# Nanobody design against a ribosomal-protein-alanine N-acetyltransferase

The starting design was a 115-residue nanobody (VHH) modelled against a ribosomal-protein-alanine N-acetyltransferase from unclassified Armatimonadota.

Target sequence: MKQITRVRIEPMALPDLPRVREIEGEAFAAPWPKDAYRAEIQDNQVACYLVARDDDGVAVGFAGMWVIFDEAHVTTIAVDRYRRGQRIGHRLVLALIEHALARGARWMTLEVRPSNGLAMAVYRKFGFREVALRKRYYSDNGEDAAVMWSGNLREPESQARLDAIRRDLDS

Starting design: QVQLQESGGGLVQPGGSLRLSCAASGSPIGYYQVGWYRQPPGKQREWVATINPVGVTYYADSVKGRFAISRDNAKNTVYLQMNDLKPEDTAVYYCNAFRFDANSWGQGTQVTVSS

Co-folded model of the target and the binder:
């Protein structure tokens, strides 16, 4: 039961921000400035921010991206530490891709710590592949970022992959 | 990791202009969202403007139409052009570079708008 939980992916709203900041503080060593999420959801017209809610309406994860022309650029993604292992991260990535496609995107890109093998494994399942490093990207420890790109999300191979993941998540 | 240094602050009369610079070292500034924030005397720090890695800009309502944020990747620098300055723009201005699990602040530059 608790290993697989039903979550709904919904647009991030101002009342979510305290909980988003709580999850962020647990997940990241260098959280964003306090007003950054508000500015993203209210003042950045290319941004798309989502929260995952459990059956009780509690936010248990969040993600965001910018969609510019045919590219979606993931800006953040995190899951409540006590809810990991329940594929909430998978549901957030799927929702980002679906929203990106609806906005005209063909490709998606993100940055991730090379030391975060769990996140990289999730991204690889969605067809992301590492294509570059960005040297000294992270300010807390100077770690490089791995830059990952999806394939063309509109091609049959990508759609079949997404369909298979969607079916697995719904079962 | 990216290090930031602001410059260009000073004393200016109402209606005047200033250009602030945020010079980066240690990493390309274009990797990050870069925001300008300001802290007026006796008040909390507040957001002013942001430019993201793909060049999209957005502004707080209080500065729209008067301020413009820009980036020069060759100089590894972000600018805040401030026009039609008002006494309420008086503050210490900070630049911030952030993205995912990265966050760096400059030390600030003072802007004083006074007749």
């Amino acid at each position: 039961m608790k290993q697989i939980t039903r979550v709904r992916i919904e647009p991030m709203a101002l009342p979510d921000l305290p909980r988003v900041r709580e999850i962020e503080g647990e997940a990241f060593a260098a959280p964003w400035p306090k007003d950054a999420y508000r500015a993203e959801i209210q003042d950045n017209q290319v941004a798309c921010y989502l929260v995952a809610r459990d059956d009780d309406g509690v936010a248990v994860g969040f993600a965001g991206m910018w969609v510019i022309f045919d590219e979606a650029h993931v800006t953040t993604i995190a899951v409540d530490r006590y809810r990991r292992g329940q594929r909430i991260g998978h549901r957030l990535v799927l929702a980002l891709i679906e929203h990106a496609l609806a906005r005209g995107a063909r490709w998606m890109t993100l940055e991730v710590r090379p030391s975060n093998g769990l996140a990289m494994a999730v991204y690889r399942k969605f067809g992301f592949r590492e294509v570059a490093l960005r040297k000294r990207y992270y300010s807390d420890n100077g770690e490089d970022a791995a830059v990952m790109w999806s394939g063309n999300l509109r091609e049959p191979e990508s759609q079949a992959r997404l369909d298979a993941i969607r079916r697995d998540l719904d079962s | 990791q990216v290090q930031l240094q602001e410059s260009g602050g000073g004393l200016v009369q109402p209606g005047g202009s200033l250009r602030l610079s945020c010079a980066a070292s240690g990493s390309p500034i274009g990797y990050y969202q870069v925001g300008w924030y300001r802290q007026p005397p006796g008040k909390q720090r507040e957001w002013v403007a942001t430019i993201n890695p793909v060049g999209v800009t957005y502004y707080a309502d209080s500065v729209k139409g008067r301020f413009a944020i820009s980036r020069d990747n060759a100089k590894n620098t972000v600018y805040l052009q401030m026009n039609d300055l008002k006494p309420e723009d008086t503050a210490v201005y900070y630049c911030n570079a952030f993205r995912f699990d990265a966050n760096s602040w400059g030390q600030g530059t003072q802007v004083t708008v006074s007749s």

The binder's CDR3 lay between the target's Phe28–Pro33 loop, the strands carrying Val74 and Glu111, and the loop around Tyr137. CDR1 also met the Tyr137 loop, while CDR2 covered target Trp66 and the helix bearing Glu40. Numbering is sequential along each chain and follows no antibody scheme.

All structures and binding outcomes here were predicted, not measured. Each mutant was made from the template, meaning the best design up to that point.

## CDR3 and the target's strands

In Y59E/N96F/R99Y, binder Tyr59 and Asn96 had only grazed the target, whereas Arg99 had packed against target Trp66 and Tyr137, hydrogen-bonded to the Val74 backbone and formed a salt bridge with Glu111. In prediction, the mutant behaved as a severely compromised binder. It had no reliable pose. Losing the salt bridge was a plausible cause, though the mutations were not separated.

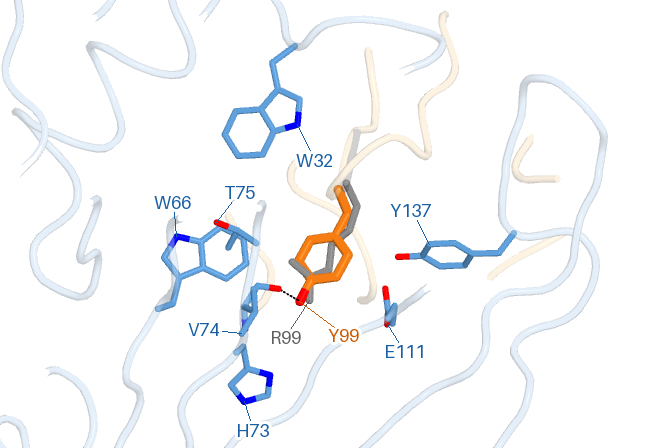
R99Y, with the old side chain gray, the new one orange, and target residues including Trp66, Glu111 and Tyr137 blue. Each close-up shows one of several predicted models, with close polar atoms joined by dashes; a bond that most other predictions lack is treated as absent in the text.

Y31P/F98Y changed binder Tyr31, which had rested on target Arg134 and Tyr137, and binder Phe98, which had rested on target Trp32, Pro33 and Ala36. The pair was predicted to underperform the template by a wide margin. The binder could not be placed with confidence; either the lost ring or the added hydroxyl may have been responsible.

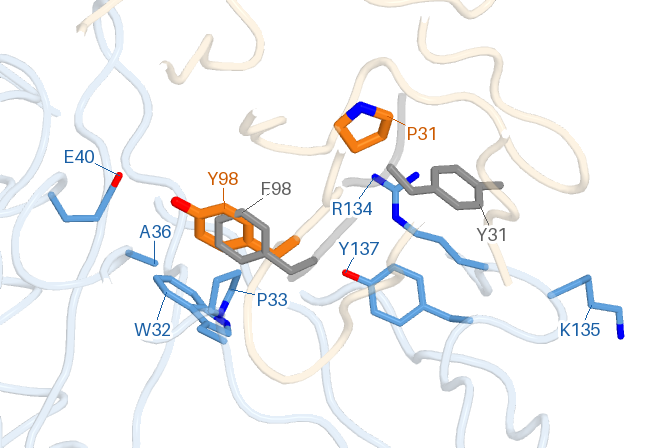
F98Y and Y31P with target Trp32, Pro33, Ala36, Arg134 and Tyr137.

In P28D/Y58S/F100R, binder Pro28 had lacked a steady partner, Tyr58 had covered the target's Glu40 helix, and binder Phe100 had lain against target Val74–Thr76 and Glu111. Predicted affinity increased greatly, and this mutant became the template. Binder Arg100 packed against target Phe28, Thr76 and Ile77 and hydrogen-bonded to Tyr123 and the Glu111 backbone. Binder Asp28 stayed free, and Ser58 contacted only target Asp43. Arginine reaching polar partners probably explained the gain, although it was not introduced alone.

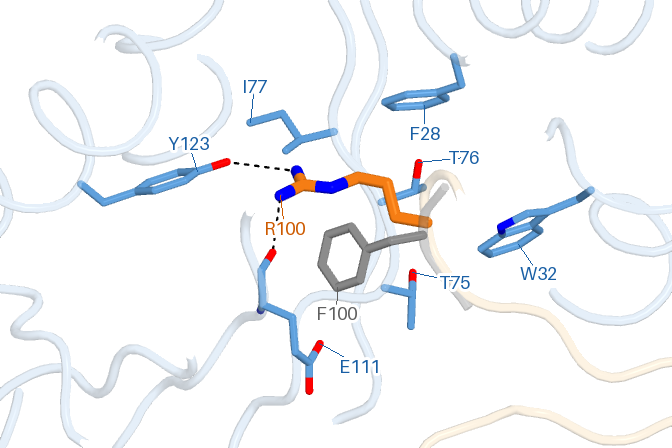
F100R with target Phe28, Thr76, Ile77, Glu111 and Tyr123.

## CDR1, CDR2 and the Trp66 patch

Y31E/Y32D/N52L replaced the binder's CDR1 tyrosines, both on target Tyr137, and its Asn52, on target Trp66. The combination was computed to be strongly unfavorable. No dependable pose emerged. Carboxylates were probably poor substitutes for rings against a tyrosine, though the leucine may also have contributed.

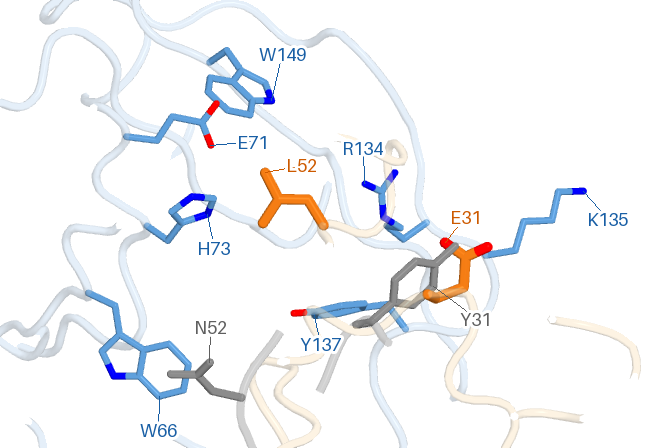
Y31E and N52L with target Trp66, His73, Arg134 and Tyr137.

In Q33V/V56F, binder Gln33 had hydrogen-bonded to target Glu40 and touched Trp66, and binder Val56 had sat against target Val46. When these mutations were introduced into the template, predicted binding was greatly weakened. The binder's placement was uncertain, leaving a lost polar contact and crowding by phenylalanine as possible reasons.

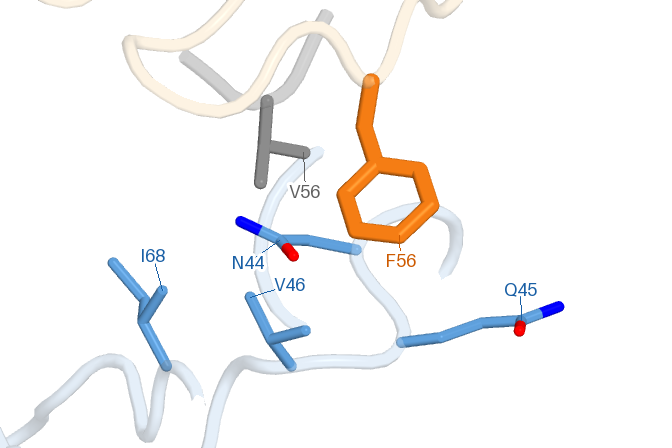
V56F with target Asn44, Gln45, Val46 and Ile68.

P53V/F98Y altered binder Pro53, which had leaned on target Trp66, and binder Phe98, on target Trp32, Pro33 and Ala36. The mutant was modelled as a much poorer binder. It gave no trustworthy pose. Removing proline may have loosened CDR2, or the hydroxyl may have suited the nonpolar patch badly.

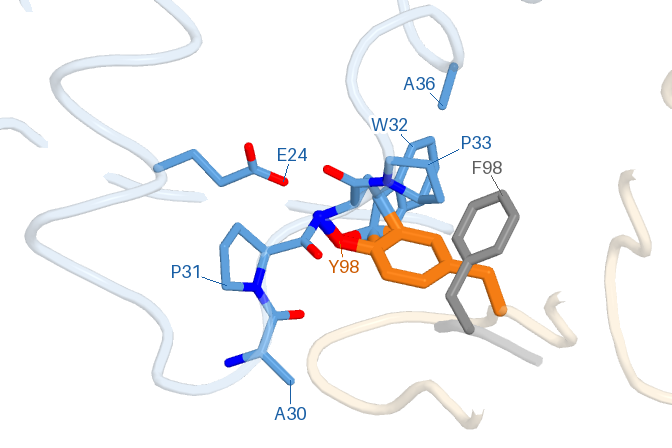
F98Y with target Pro31, Trp32, Pro33 and Ala36.

## The Phe28 and Tyr137 loops and the Glu40 helix

F98Y/D101E/S104N combined the same change over target Pro33 with mutations at binder Asp101 and Ser104. The aspartate had paired with target Arg113 and hydrogen-bonded to the Ala29 and Ala30 backbones; the serine had brushed Ser139. In predicted standing, the set fell far below the template. Binder Tyr98 kept its packing and Glu101 kept the salt bridge, but the bonds to the alanines vanished, as did CDR1 bonds to the target's Lys135–Tyr137 stretch. The longer acid may have fitted the backbone less well.

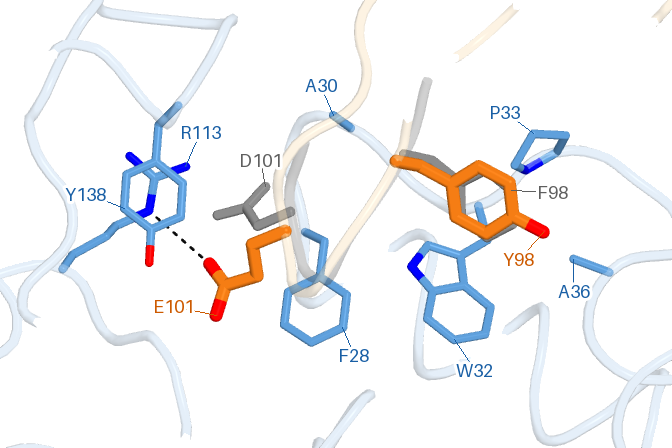
D101E and F98Y with target Phe28, Ala30, Trp32, Arg113 and Tyr138.

In Y32L/V56I/A102I, binder Tyr32 had hydrogen-bonded to the target's Tyr137 backbone, binder Val56 had touched target Val46, and binder Ala102 had skimmed the Tyr137 loop. Computed affinity decreased sharply. Binder Ile56 kept its contact and Ile102 packed against target Tyr137 and Tyr138, but binder Leu32 could not make the hydrogen bond, and neighbouring CDR1 contacts disappeared. That loosening probably outweighed the added packing.

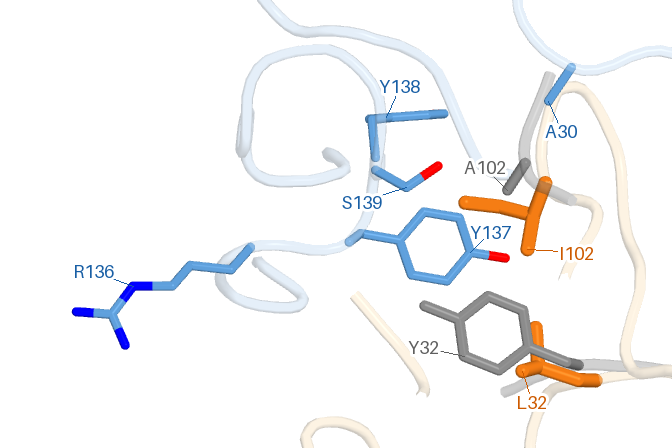
A102I and Y32L with target Arg136, Tyr137 and Tyr138.

S58Y restored the original tyrosine where binder Ser58 had touched target Asp43 and bonded to its backbone. The prediction was favorable, and the mutant became the template. Tyr58 again spanned target Ala39, Asp43 and Asn44 and hydrogen-bonded to Glu40, presumably because it had the reach that serine lacked. The earlier triple mutant therefore seemed to have gained despite Y58S.

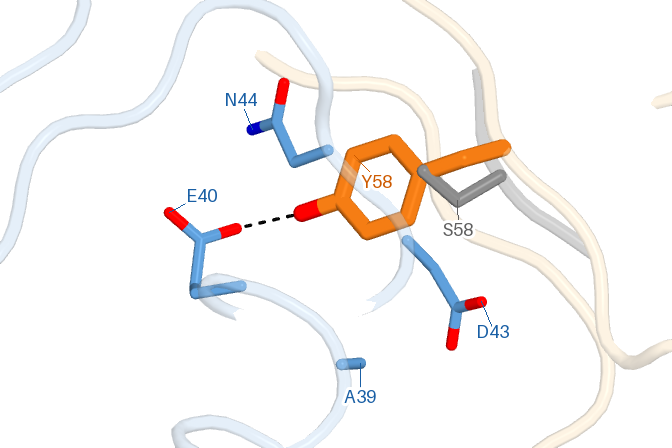
S58Y with target Ala39, Glu40, Asp43 and Asn44.

Y31D put an acid where binder Tyr31 had packed against target Arg134 and Tyr137. With this mutation in the template, modelled binding was weakened. Asp31 scarcely reached Arg134, and binder Gln1, Gly26 and Ser27 lost hydrogen bonds to the target's loop. The ring apparently steadied this edge better than a complementary charge on a short side chain.

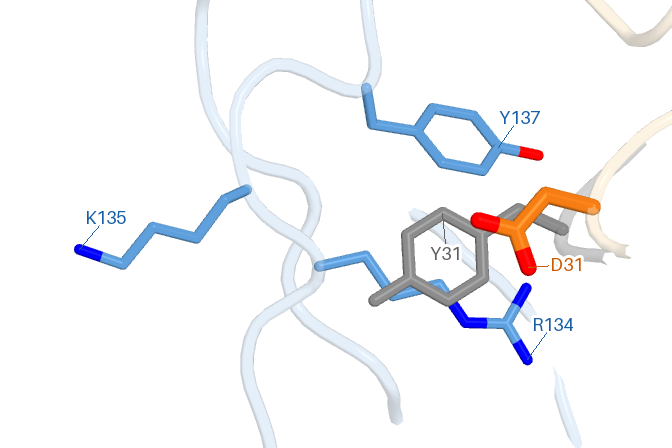
Y31D with target Arg134, Lys135 and Tyr137.

N103Y enlarged binder Asn103, which had touched target Ala30 and linked Pro31 and Ser139 through hydrogen bonds. The mutant behaved as a far weaker binder in prediction. The pose shifted: Tyr103 lay against target Trp32, Ala36 and Glu40, bonding to the last, and CDR1 lost contacts with the Tyr137 loop. The ring was probably too large for the original site.

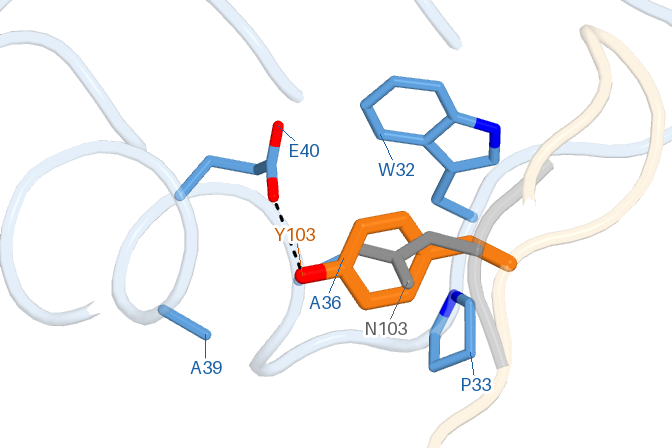
N103Y with target Trp32, Ala36 and Glu40, the old binder overlaid on the new pose.

In S27W/R100L, binder Ser27 had hydrogen-bonded to the target's Lys135 backbone, and binder Arg100 to target Tyr123 and the Glu111 backbone. The pair was predicted to underperform the template badly. Binder Trp27 found no stable partner, Leu100 merely packed against target Thr75 and Thr76, and more CDR1 contacts fell away. Lost hydrogen bonding at either site could have accounted for this.

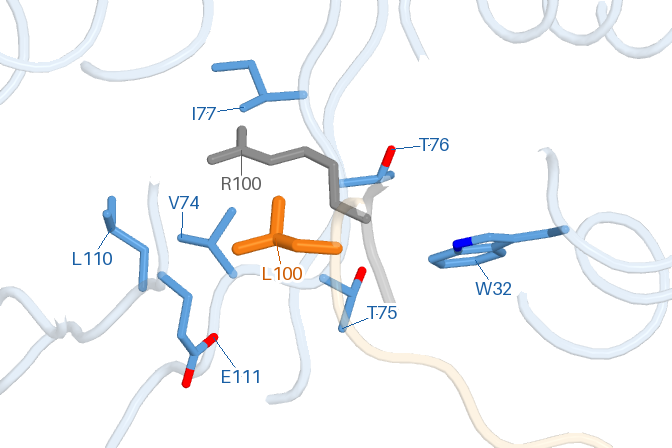
R100L with target Thr75, Thr76, Ile77 and Glu111.

S27E/Y31F changed the same binder serine beside target Lys135 and removed the hydroxyl from binder Tyr31, on target Arg134 and Tyr137. Expected affinity dropped far below the template's. With no credible pose, contacts could not explain the loss or show whether phenylalanine alone was tolerable.

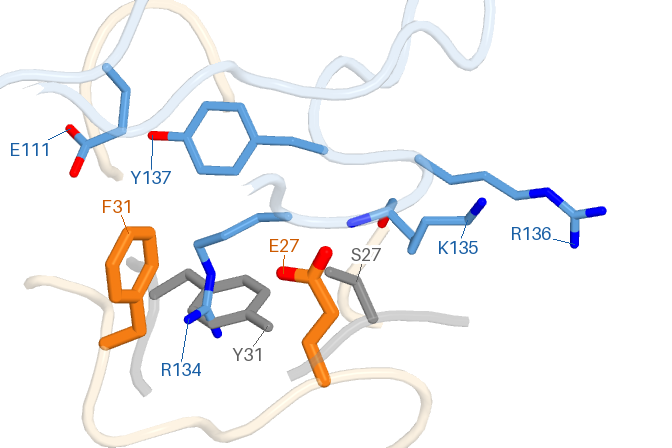
Y31F and S27E with target Arg134, Lys135, Arg136 and Tyr137.

## CDR3 from base to tip

N96I/A102V changed two lightly engaged binder residues: Asn96 near target Pro33, and Ala102 near target Ala30 and Tyr137–Ser139. The pair was computed to be favorable and was carried into the template. Binder Ile96 packed against target Pro33, and binder Val102 against target Tyr137 and Tyr138. Elsewhere, binder Tyr37 gained a bond to the target's Lys34 backbone, while binder Gln33 lost its bond to target Glu40. The branched nonpolar side chains probably filled loose spaces, though neither could be credited alone.

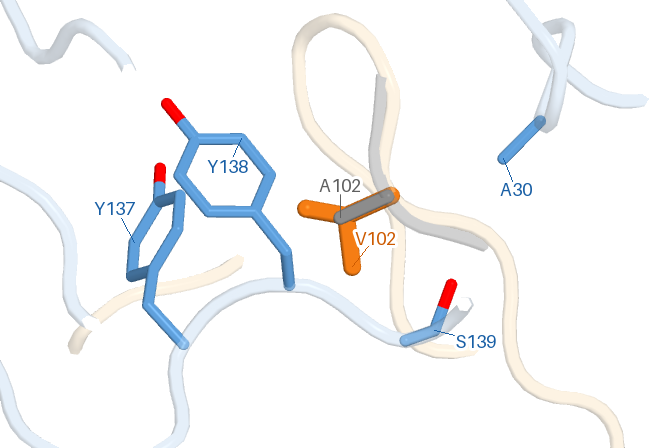
A102V with target Ala30, Tyr137, Tyr138 and Ser139.

R100Y replaced the binder arginine that had touched target Phe28 and Thr76 and bonded to Tyr123 and the Glu111 backbone. When it was introduced, predicted binding was weakened. Tyr100 packed and hydrogen-bonded extensively around target Val74, Thr75 and Glu111, but no longer engaged Phe28 or Tyr123. The contacts gave no clear explanation; arginine's reach or charge may have mattered more.

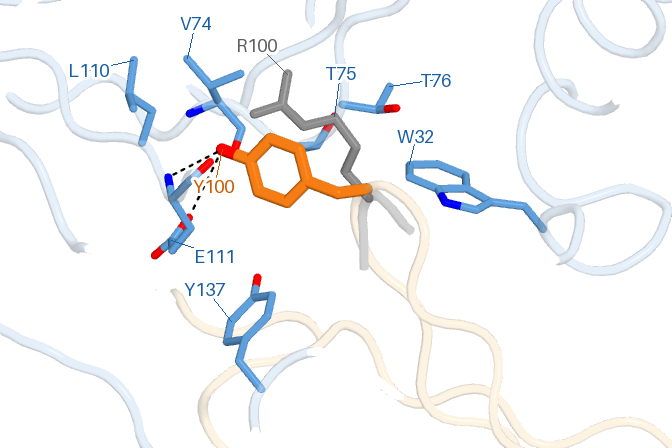
R100Y with target Trp32, Val74, Thr75, Glu111 and Tyr137.

In S27V/V54S/R99Y, binder Ser27 had bonded to target Lys135, binder Val54 had covered target Trp66, Ile68 and His73, and binder Arg99 had paired with target Glu111. The mutant was modelled as a heavily compromised binder. Like the earlier R99Y mutant, it could not be placed reliably, consistent with an important salt bridge, although other mutations accompanied it both times.

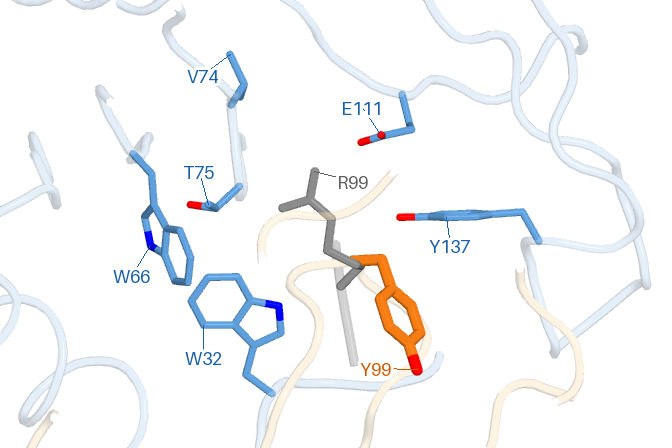
R99Y with target Trp32, Trp66, Glu111 and Tyr137.

I96L/F98V/D101M changed binder Ile96 and Phe98, both on target Pro33, and binder Asp101, the partner of target Arg113 and the Ala29 and Ala30 backbones. The set was predicted to fall far short of the template. No convincing pose was found. Methionine could not supply a salt bridge and valine offered less surface than phenylalanine, so either might have been costly.

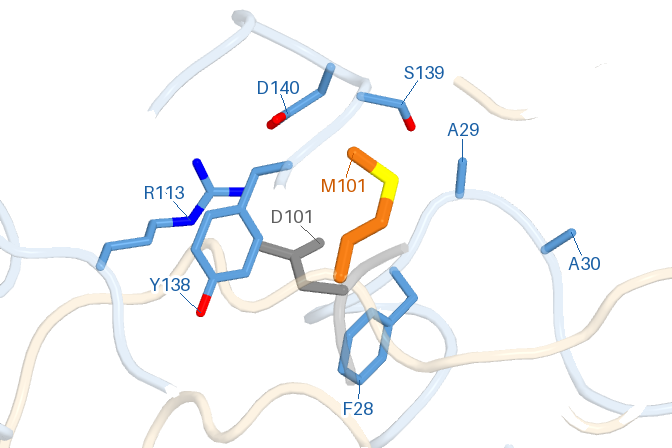
D101M with target Phe28, Ala29, Ala30, Arg113 and Tyr138.

## The interface as a whole

The best design overall was P28D/N96I/F100R/A102V. It was predicted to bind far better than the starting design, with a confidently modelled interface.

Final design: QVQLQESGGGLVQPGGSLRLSCAASGSDIGYYQVGWYRQPPGKQREWVATINPVGVTYYADSVKGRFAISRDNAKNTVYLQMNDLKPEDTAVYYCIAFRRDVNSWGQGTQVTVSS

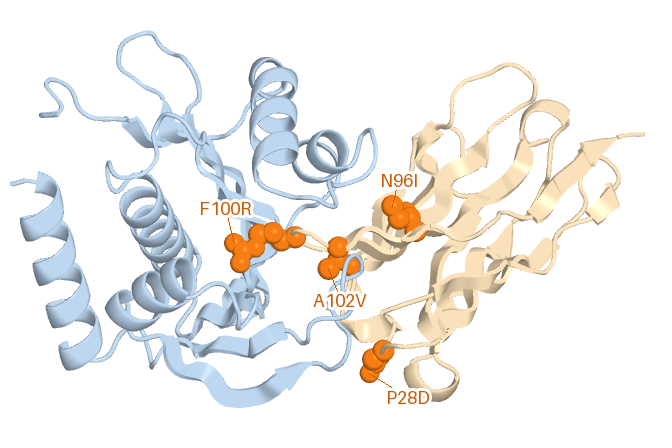
The final complex, with the target pale blue, the binder pale orange, and side chains differing from the start as orange spheres.

The predictions favored a CDR3 with a charged centre and nonpolar flanks. Binder Arg99 and Asp101 paired with target Glu111 and Arg113 respectively, and binder Arg100, reaching target Tyr123, was preferred over tyrosine. Around them, binder Ile96 and Phe98 covered target Pro33, binder Val102 met target Tyr137 and Tyr138, and the binder's compact, polar Asn103 bridged the two target loops.

Outside CDR3, the favored binder kept Tyr58 along the target's Glu40 helix, Pro53 and Val54 against the Trp66 patch, and Ser27, Tyr31 and Tyr32 along the Tyr137 loop. Single mutations argued against serine at binder position 58, aspartate at 31, and tyrosine at 100 or especially 103. Less directly, combined mutants suggested avoiding tyrosine at 98 or 99, replacement of Asp101, and loss of the hydrogen-bonding side chains at 27 and 32. Added contacts did not ensure better predicted binding, particularly when CDR1 lost its hold on the Tyr137 loop.